Scientist: The target is the bacterial hydrogenase maturation factor HypA: MHEMAIAQSIIEIVEREARKHNSSGVRKVKVQIGEFSGVVKEALEFSFEIAKSGTVAENAELEIEIVEFKARCKVCGFEINGVDDFNLFCSRCGDPMEIVSGREMRVEYIEIE

The starting binder is a nanobody, numbered sequentially along its chain: QVQLQESGGGVVGPGGSLRLACAFSGRSENLDRLAWFRQTPGEERDFVAAIYAASGATSYGDFVEGRFTITRDNAKNTVNLQMNFLKPEDTADYYCAAIYLTPLGILIIYWGQGTQVTVSS

Modelled complex:
């Protein structure tokens, strides 16, 4: 996924929410990015700096939380962490694994000035 | 516009009590909760207590251990934090926050200016 397109989407969300709150400026934007999302943190930070120019978020700080990948067997409850250990099927009972976290790509909060 | 003003901070000995107040003015639409946080230099803000706007339910940080009570006075438009049995570890700047939850699930946070609490012998 292209980090500039993600940064632009974040700015669109921030502008829409800031407008609803009649805000003239945004101080911080907190986003959650899953480990399994394919997003490079540093590239998103760079893209955000470019995308925020001339917007309500021009002076905003971007804070990125990387959310660890986790999967769980729905049947027996066996869990794995980290993308390197992922299998489609539970090693204990053979049933499908369910992804619990690590696909996040969302704005968590916005601080208004 | 949302405005928050904290008061009631000060210096107290170990085991003492303080009552913090936060004057809140702002719209009630999408208001999720009013809260207290605290911060020591060089650290991120720690959650202390919250009171939910719709239910009146309260929540506390683990370190509170039953020593603090958050209340809301709708008539005076204040949210208060009663702090008892204070420890040196409670020394921090205390911040009031108004937290809105949009239909998209995004939190919008307004912070007050902070009030200092110092617990020393």

Where do they meet?

Colleague: All structures and outcomes here are computed, with no experimental confirmation. The binder's CDR3 loop runs alongside a target strand, Val107 to Ile112, with binder Leu107 and Ile109 making backbone hydrogen bonds. Binder Tyr100, Thr102 and Ile108 reach a neighbouring target helix carrying Glu17 and His21. We compare each mutant with the reference, the best design so far.

Scientist: Is alanine in place of binder Ile106 favourable or unfavourable for binding?

Colleague: Unfavourable, in the prediction. Isoleucine rests against target Val107 and Ile110, and the mutant has no reliable docking position. A methyl group probably covers too little of that hydrophobic patch.

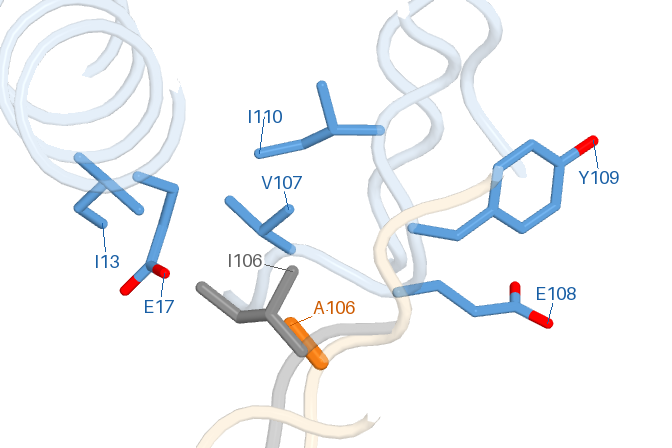
Alanine replaces binder Ile106 near target Val107 and Ile110, with the old side chain gray, the new orange and target residues blue. Each close-up shows one of several predicted models, with close polar atoms joined by dashes; only those that persist from model to model count as bonds in the text.

Scientist: Does threonine in place of binder Ile109 weaken binding?

Colleague: Yes, it is predicted to. Isoleucine lies against target Tyr109 while its backbone pairs with target Ile110 and Ile112. With threonine, the placement becomes uncertain. Both suit strands, so the loss of nonpolar surface is the likelier cause.

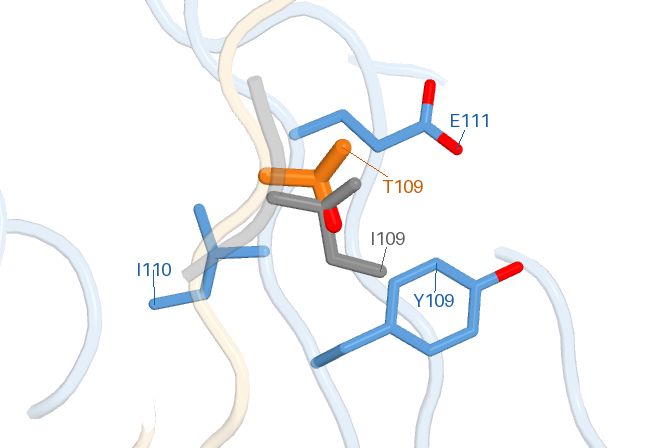
Threonine replaces binder Ile109 near target Tyr109, Ile110 and Glu111.

Scientist: True or false: with tryptophan in place of binder Ile106, binding falls below the reference.

Colleague: True, as modelled. No dependable arrangement succeeds the old fit against target Val107 and Ile110. Tryptophan is hydrophobic, but its broad rings may be the wrong shape.

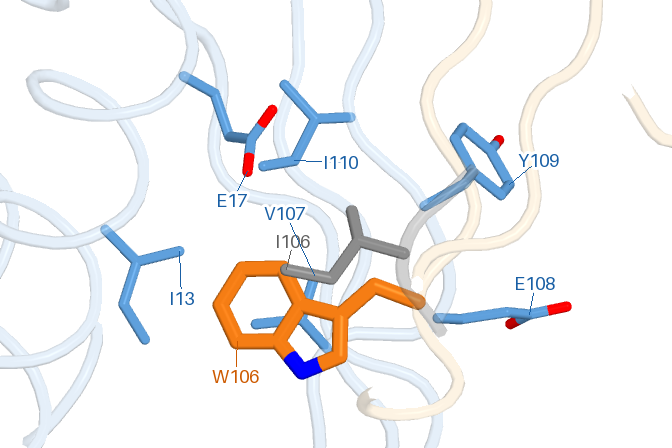
Tryptophan replaces binder Ile106 near target Val107 and Ile110.

Scientist: Does proline in place of binder Ile106 reduce the hold on the target?

Colleague: Yes, the predicted hold is reduced, and the docking is again unresolved. Proline offers less reach toward the hydrophobic patch and may distort the backbone just before the paired stretch.

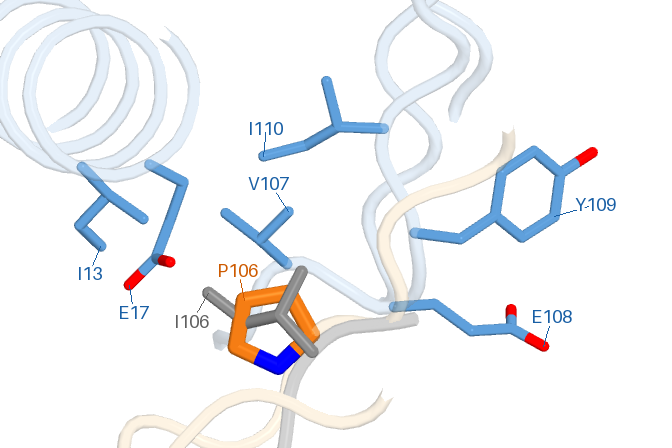
Proline replaces binder Ile106 near target Val107 and Ile110.

Scientist: Are aspartate in place of binder Leu107 and proline in place of Ile108 favourable together?

Colleague: They are predicted to be unfavourable. Leu107 pairs with the backbone of target Glu108 and Ile110, while Ile108 touches target His21, Ile110 and Ile112. The mutant cannot be placed with confidence. Proline often disrupts strands, but this pair cannot apportion the blame.

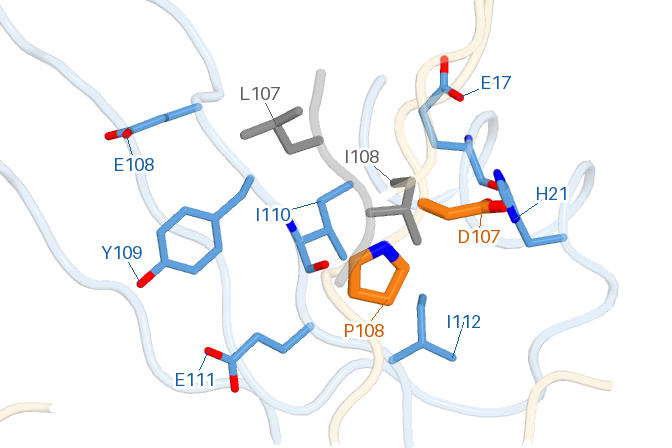
Aspartate and proline replace binder Leu107 and Ile108, overlaid on the reference pose near target His21 and Glu108 to Ile112.

Scientist: Does phenylalanine in place of binder Tyr110 make a weaker binder?

Colleague: No, a stronger one by prediction, and it becomes the reference. The ring keeps target Ile112 and gains target His21, which binder Ile108 gives up. Without its hydroxyl, it may settle more easily between strand and helix.

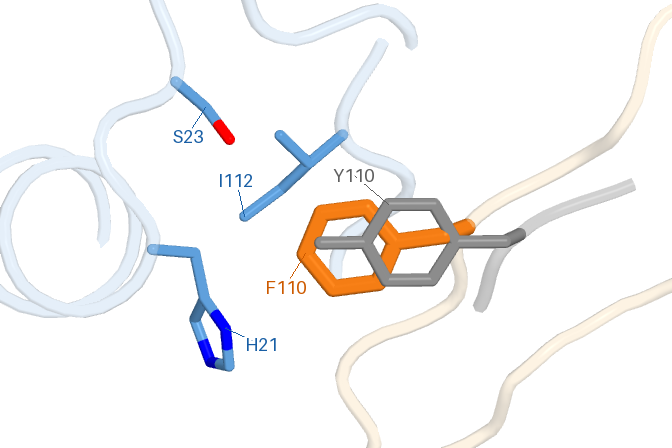
Phenylalanine replaces binder Tyr110 near target His21, Ser23 and Ile112.

Scientist: True or false: with glycine in place of binder Ile106, it binds less well.

Colleague: True, predicted binding is far worse, with no trustworthy pose. Glycine leaves no side chain to cover target Val107 and Ile110, and probably loosens the loop too.

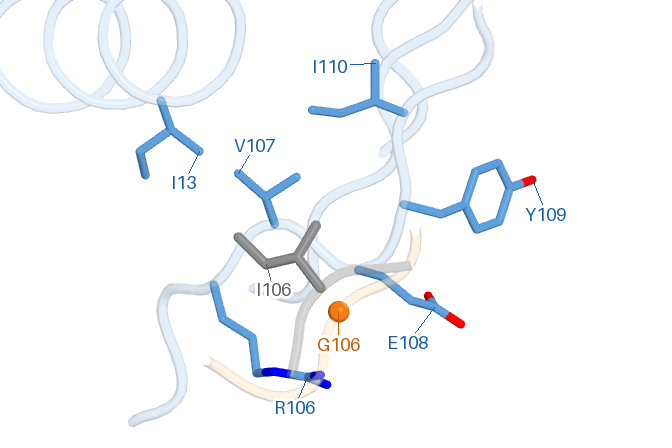
Glycine replaces binder Ile106 near target Ile13, Val107 and Ile110.

Scientist: Does serine in place of binder Thr102 reduce the hold?

Colleague: No, the modelled hold is about the same, so the reference stays. Either residue only grazes target Glu17, suggesting the methyl group adds little here. Binder Ile106 gains contact with target Tyr109, without evident benefit.

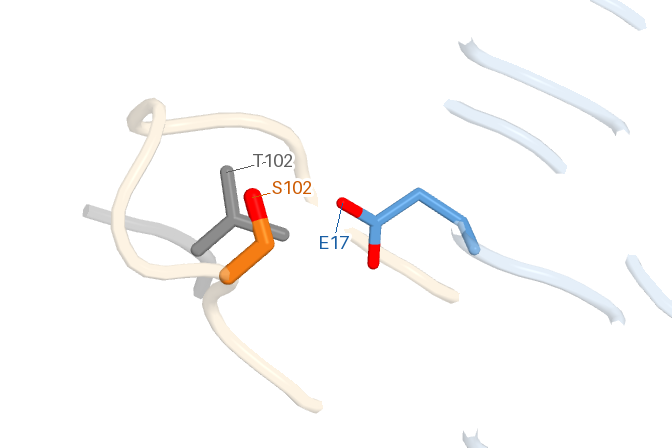
Serine replaces binder Thr102 near target Glu17.

Scientist: Is phenylalanine in place of binder Leu107 favourable or unfavourable?

Colleague: Neither; it looks neutral in the prediction, and leucine stays. Both lie against target Tyr109 and make the same backbone bonds, which need no particular side chain.

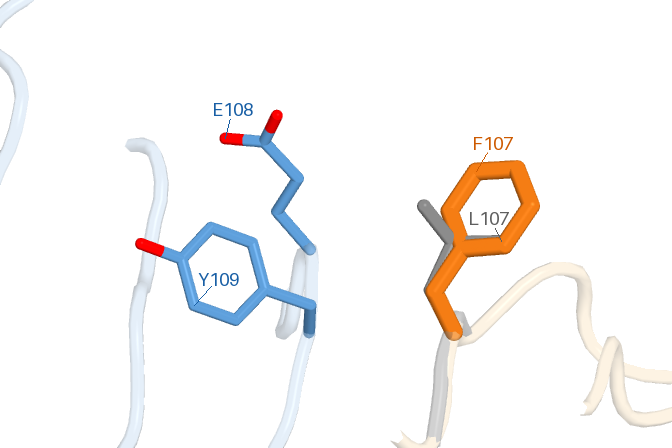
Phenylalanine replaces binder Leu107 near target Glu108 and Tyr109.

Scientist: Does tyrosine in place of binder Thr102 weaken binding?

Colleague: Yes, by a large predicted margin. Threonine just brushes target Glu17, whereas the mutant finds no convincing placement. There may be too little room for a ring beside the helix.

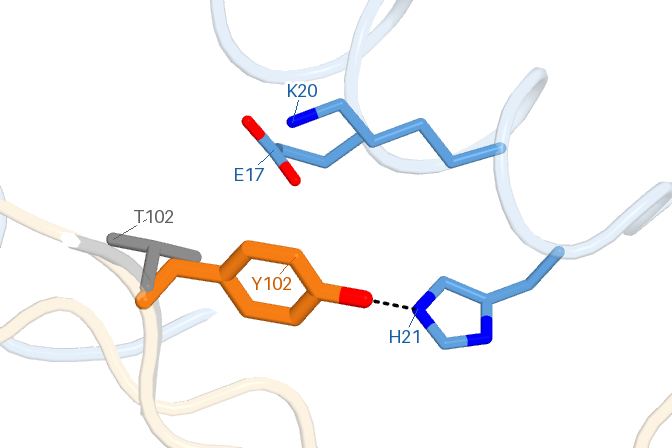
Tyrosine replaces binder Thr102 near target Glu17, Lys20 and His21.

Scientist: True or false: with histidine in place of binder Ile106, binding falls short of the reference.

Colleague: True, it is expected to bind less well. Histidine meets target Ile13 on the helix and leaves Val107 and Ile110. A flat, polar ring seems a poor substitute on that greasy patch.

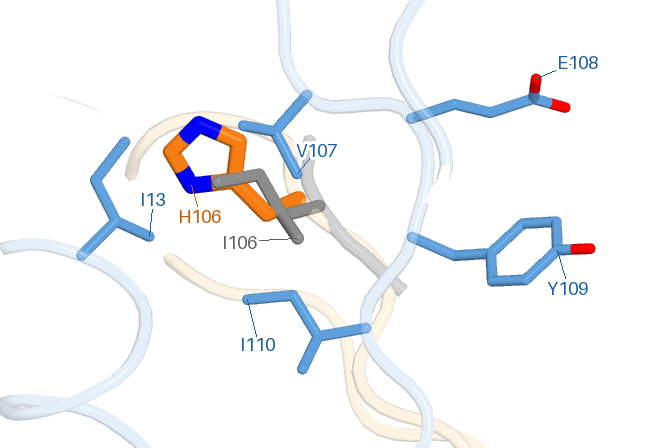
Histidine replaces binder Ile106 near target Ile13, Val107 and Ile110.

Scientist: Does serine in place of binder Ile108 reduce the hold?

Colleague: Yes, the computed hold is reduced. Isoleucine spans target Glu17, Ile110 and Ile112, while serine hardly reaches them. That probably leaves a gap between helix and strand.

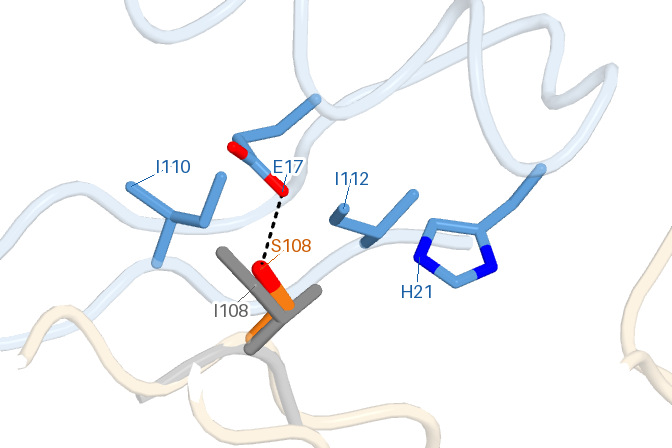
Serine replaces binder Ile108 near target Glu17, His21, Ile110 and Ile112.

Scientist: Are leucine in place of binder Ser28 and aspartate in place of Leu107 favourable together?

Colleague: Favourable, by prediction, and both enter the reference. Position 28, in CDR1, has no lasting target contact either way. Aspartate keeps the backbone bonds and the contact with target Tyr109, which binder Ile106 now also touches. These contacts don't clearly explain the gain, and neither mutation can take sole credit. Aspartate's acceptability here does point toward proline as the problem in the earlier pair.

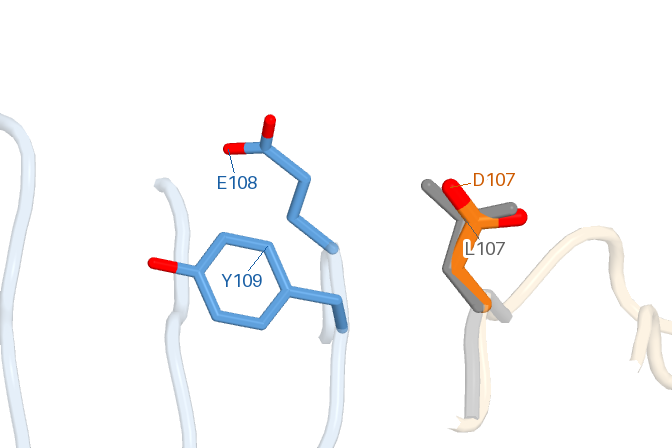
Aspartate replaces binder Leu107 near target Glu108 and Tyr109.

Scientist: Does tyrosine in place of binder Asp107 make a weaker binder?

Colleague: Yes, weaker as modelled. Its own contacts persist, but binder Thr102 loses target Glu17 and binder Ile106 loses target Tyr109. The loop may shift, though bulk alone is a doubtful explanation, since phenylalanine was tolerated earlier.

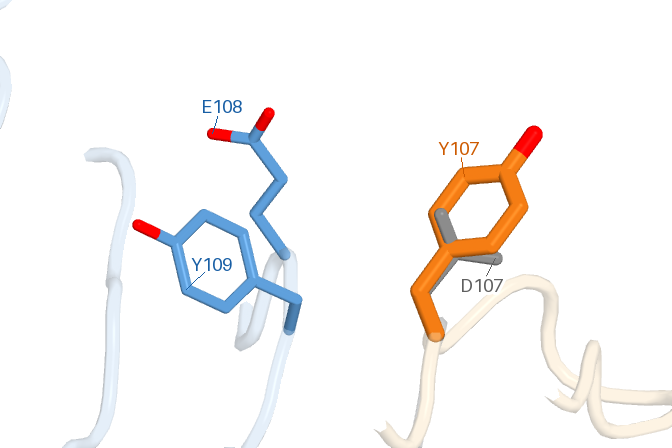
Tyrosine replaces binder Asp107 near target Glu108 and Tyr109.

Scientist: True or false: with asparagine in place of binder Ile106 and tyrosine in place of Ile109, it binds less well.

Colleague: True, far less well in the prediction, and its position is unresolved. In the reference, Ile106 touches target Ile13, Val107, Tyr109 and Ile110, while Ile109 pairs with the strand. Asparagine's polarity, tyrosine's bulk or both could be responsible.

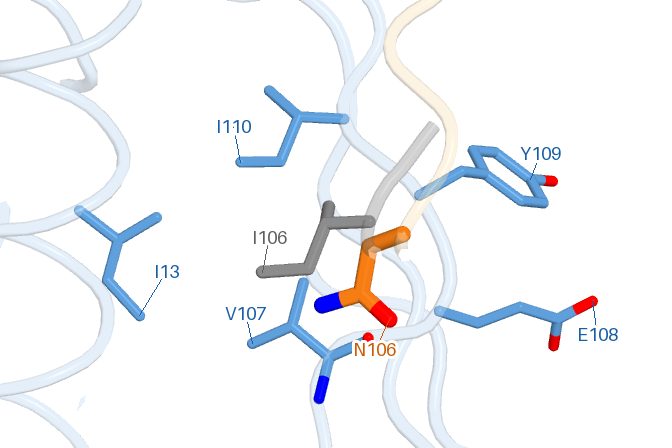
Asparagine replaces binder Ile106, overlaid on the reference pose near target Ile13, Val107, Tyr109 and Ile110.

Scientist: On the current reference, does serine in place of binder Thr102 reduce the hold?

Colleague: No, the predicted hold becomes firmer, and serine is kept. It touches target Glu17 more lightly than threonine. Binder Ile108 regains target His21, and binder Phe110 trades His21 for target Glu113. The smaller residue may let the loop resettle. It was neutral before Leu28 and Asp107 arrived, so its benefit appears to depend on context.

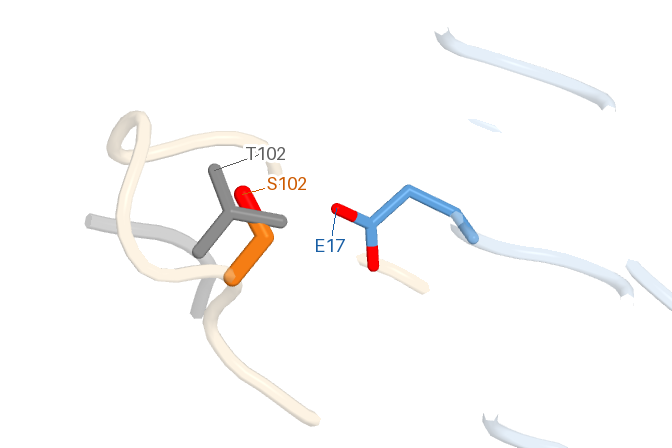
Serine replaces binder Thr102 near target Glu17.

Scientist: Are tyrosine in place of binder Arg27 and leucine in place of Tyr100 favourable together?

Colleague: They are predicted to be strongly unfavourable. Arg27 hydrogen-bonds to target His21 and Tyr100 leans on it. In the mutant, Tyr27 has no consistent target contact and Leu100 scarcely reaches the histidine. Binder Ile108 also loses His21, while Phe110 swings back to it from target Glu113. Stripping away the histidine's partners probably matters, but the mutations' shares are unknown.

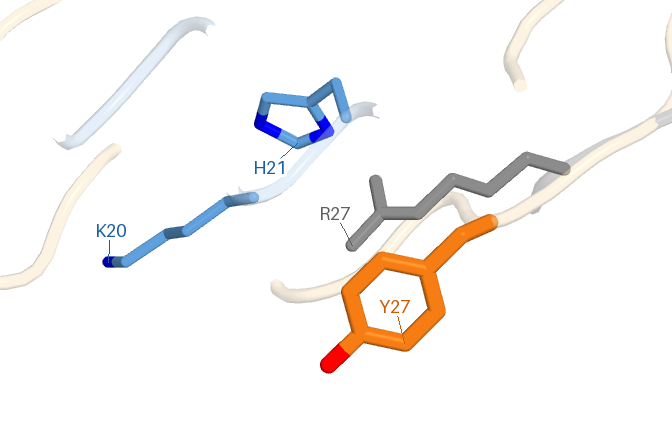
Tyrosine replaces binder Arg27 near target Lys20 and His21.

Scientist: Which design is best overall?

Colleague: The one carrying Leu28, Ser102, Asp107 and Phe110. It has a confidently modelled interface and far better predicted binding than the start: QVQLQESGGGVVGPGGSLRLACAFSGRLENLDRLAWFRQTPGEERDFVAAIYAASGATSYGDFVEGRFTITRDNAKNTVNLQMNFLKPEDTADYYCAAIYLSPLGIDIIFWGQGTQVTVSS

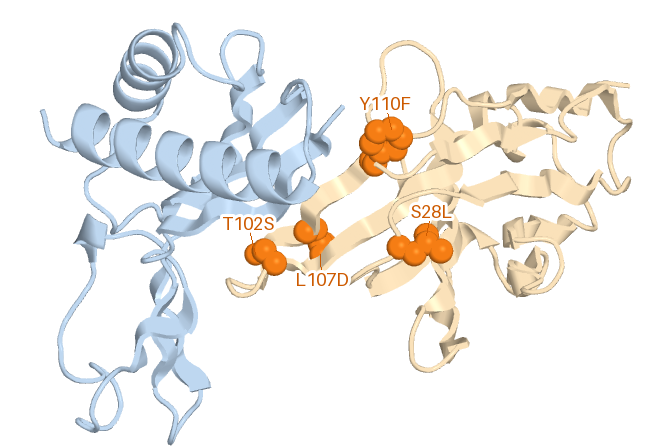
The final complex shows the target in pale blue, the binder in pale orange and the side chains changed from the start as orange spheres.

Scientist: What does this target want from a binder?

Colleague: The predictions favour a CDR3 that pairs with the target strand through the backbones of binder positions 107 and 109, supported by branched hydrophobic side chains. That means isoleucine at 106 over target Val107 and Ile110, at 108 between helix and strand, and at 109 against target Tyr109. Phenylalanine suits binder 110, beside target Ile112. Binder 107 is more tolerant, with aspartate preferred to tyrosine, and 102 does best small.

They also favour keeping binder Arg27 and Tyr100 together around target His21. Binder Trp111 hydrogen-bonds to target Glu111, though no mutant tests its importance. What they disfavour is a ring at binder 102, proline in or beside the paired stretch, and shrinking those isoleucines or making them polar. Position 106 looks especially particular, since smaller, larger and more polar replacements are all predicted to weaken binding.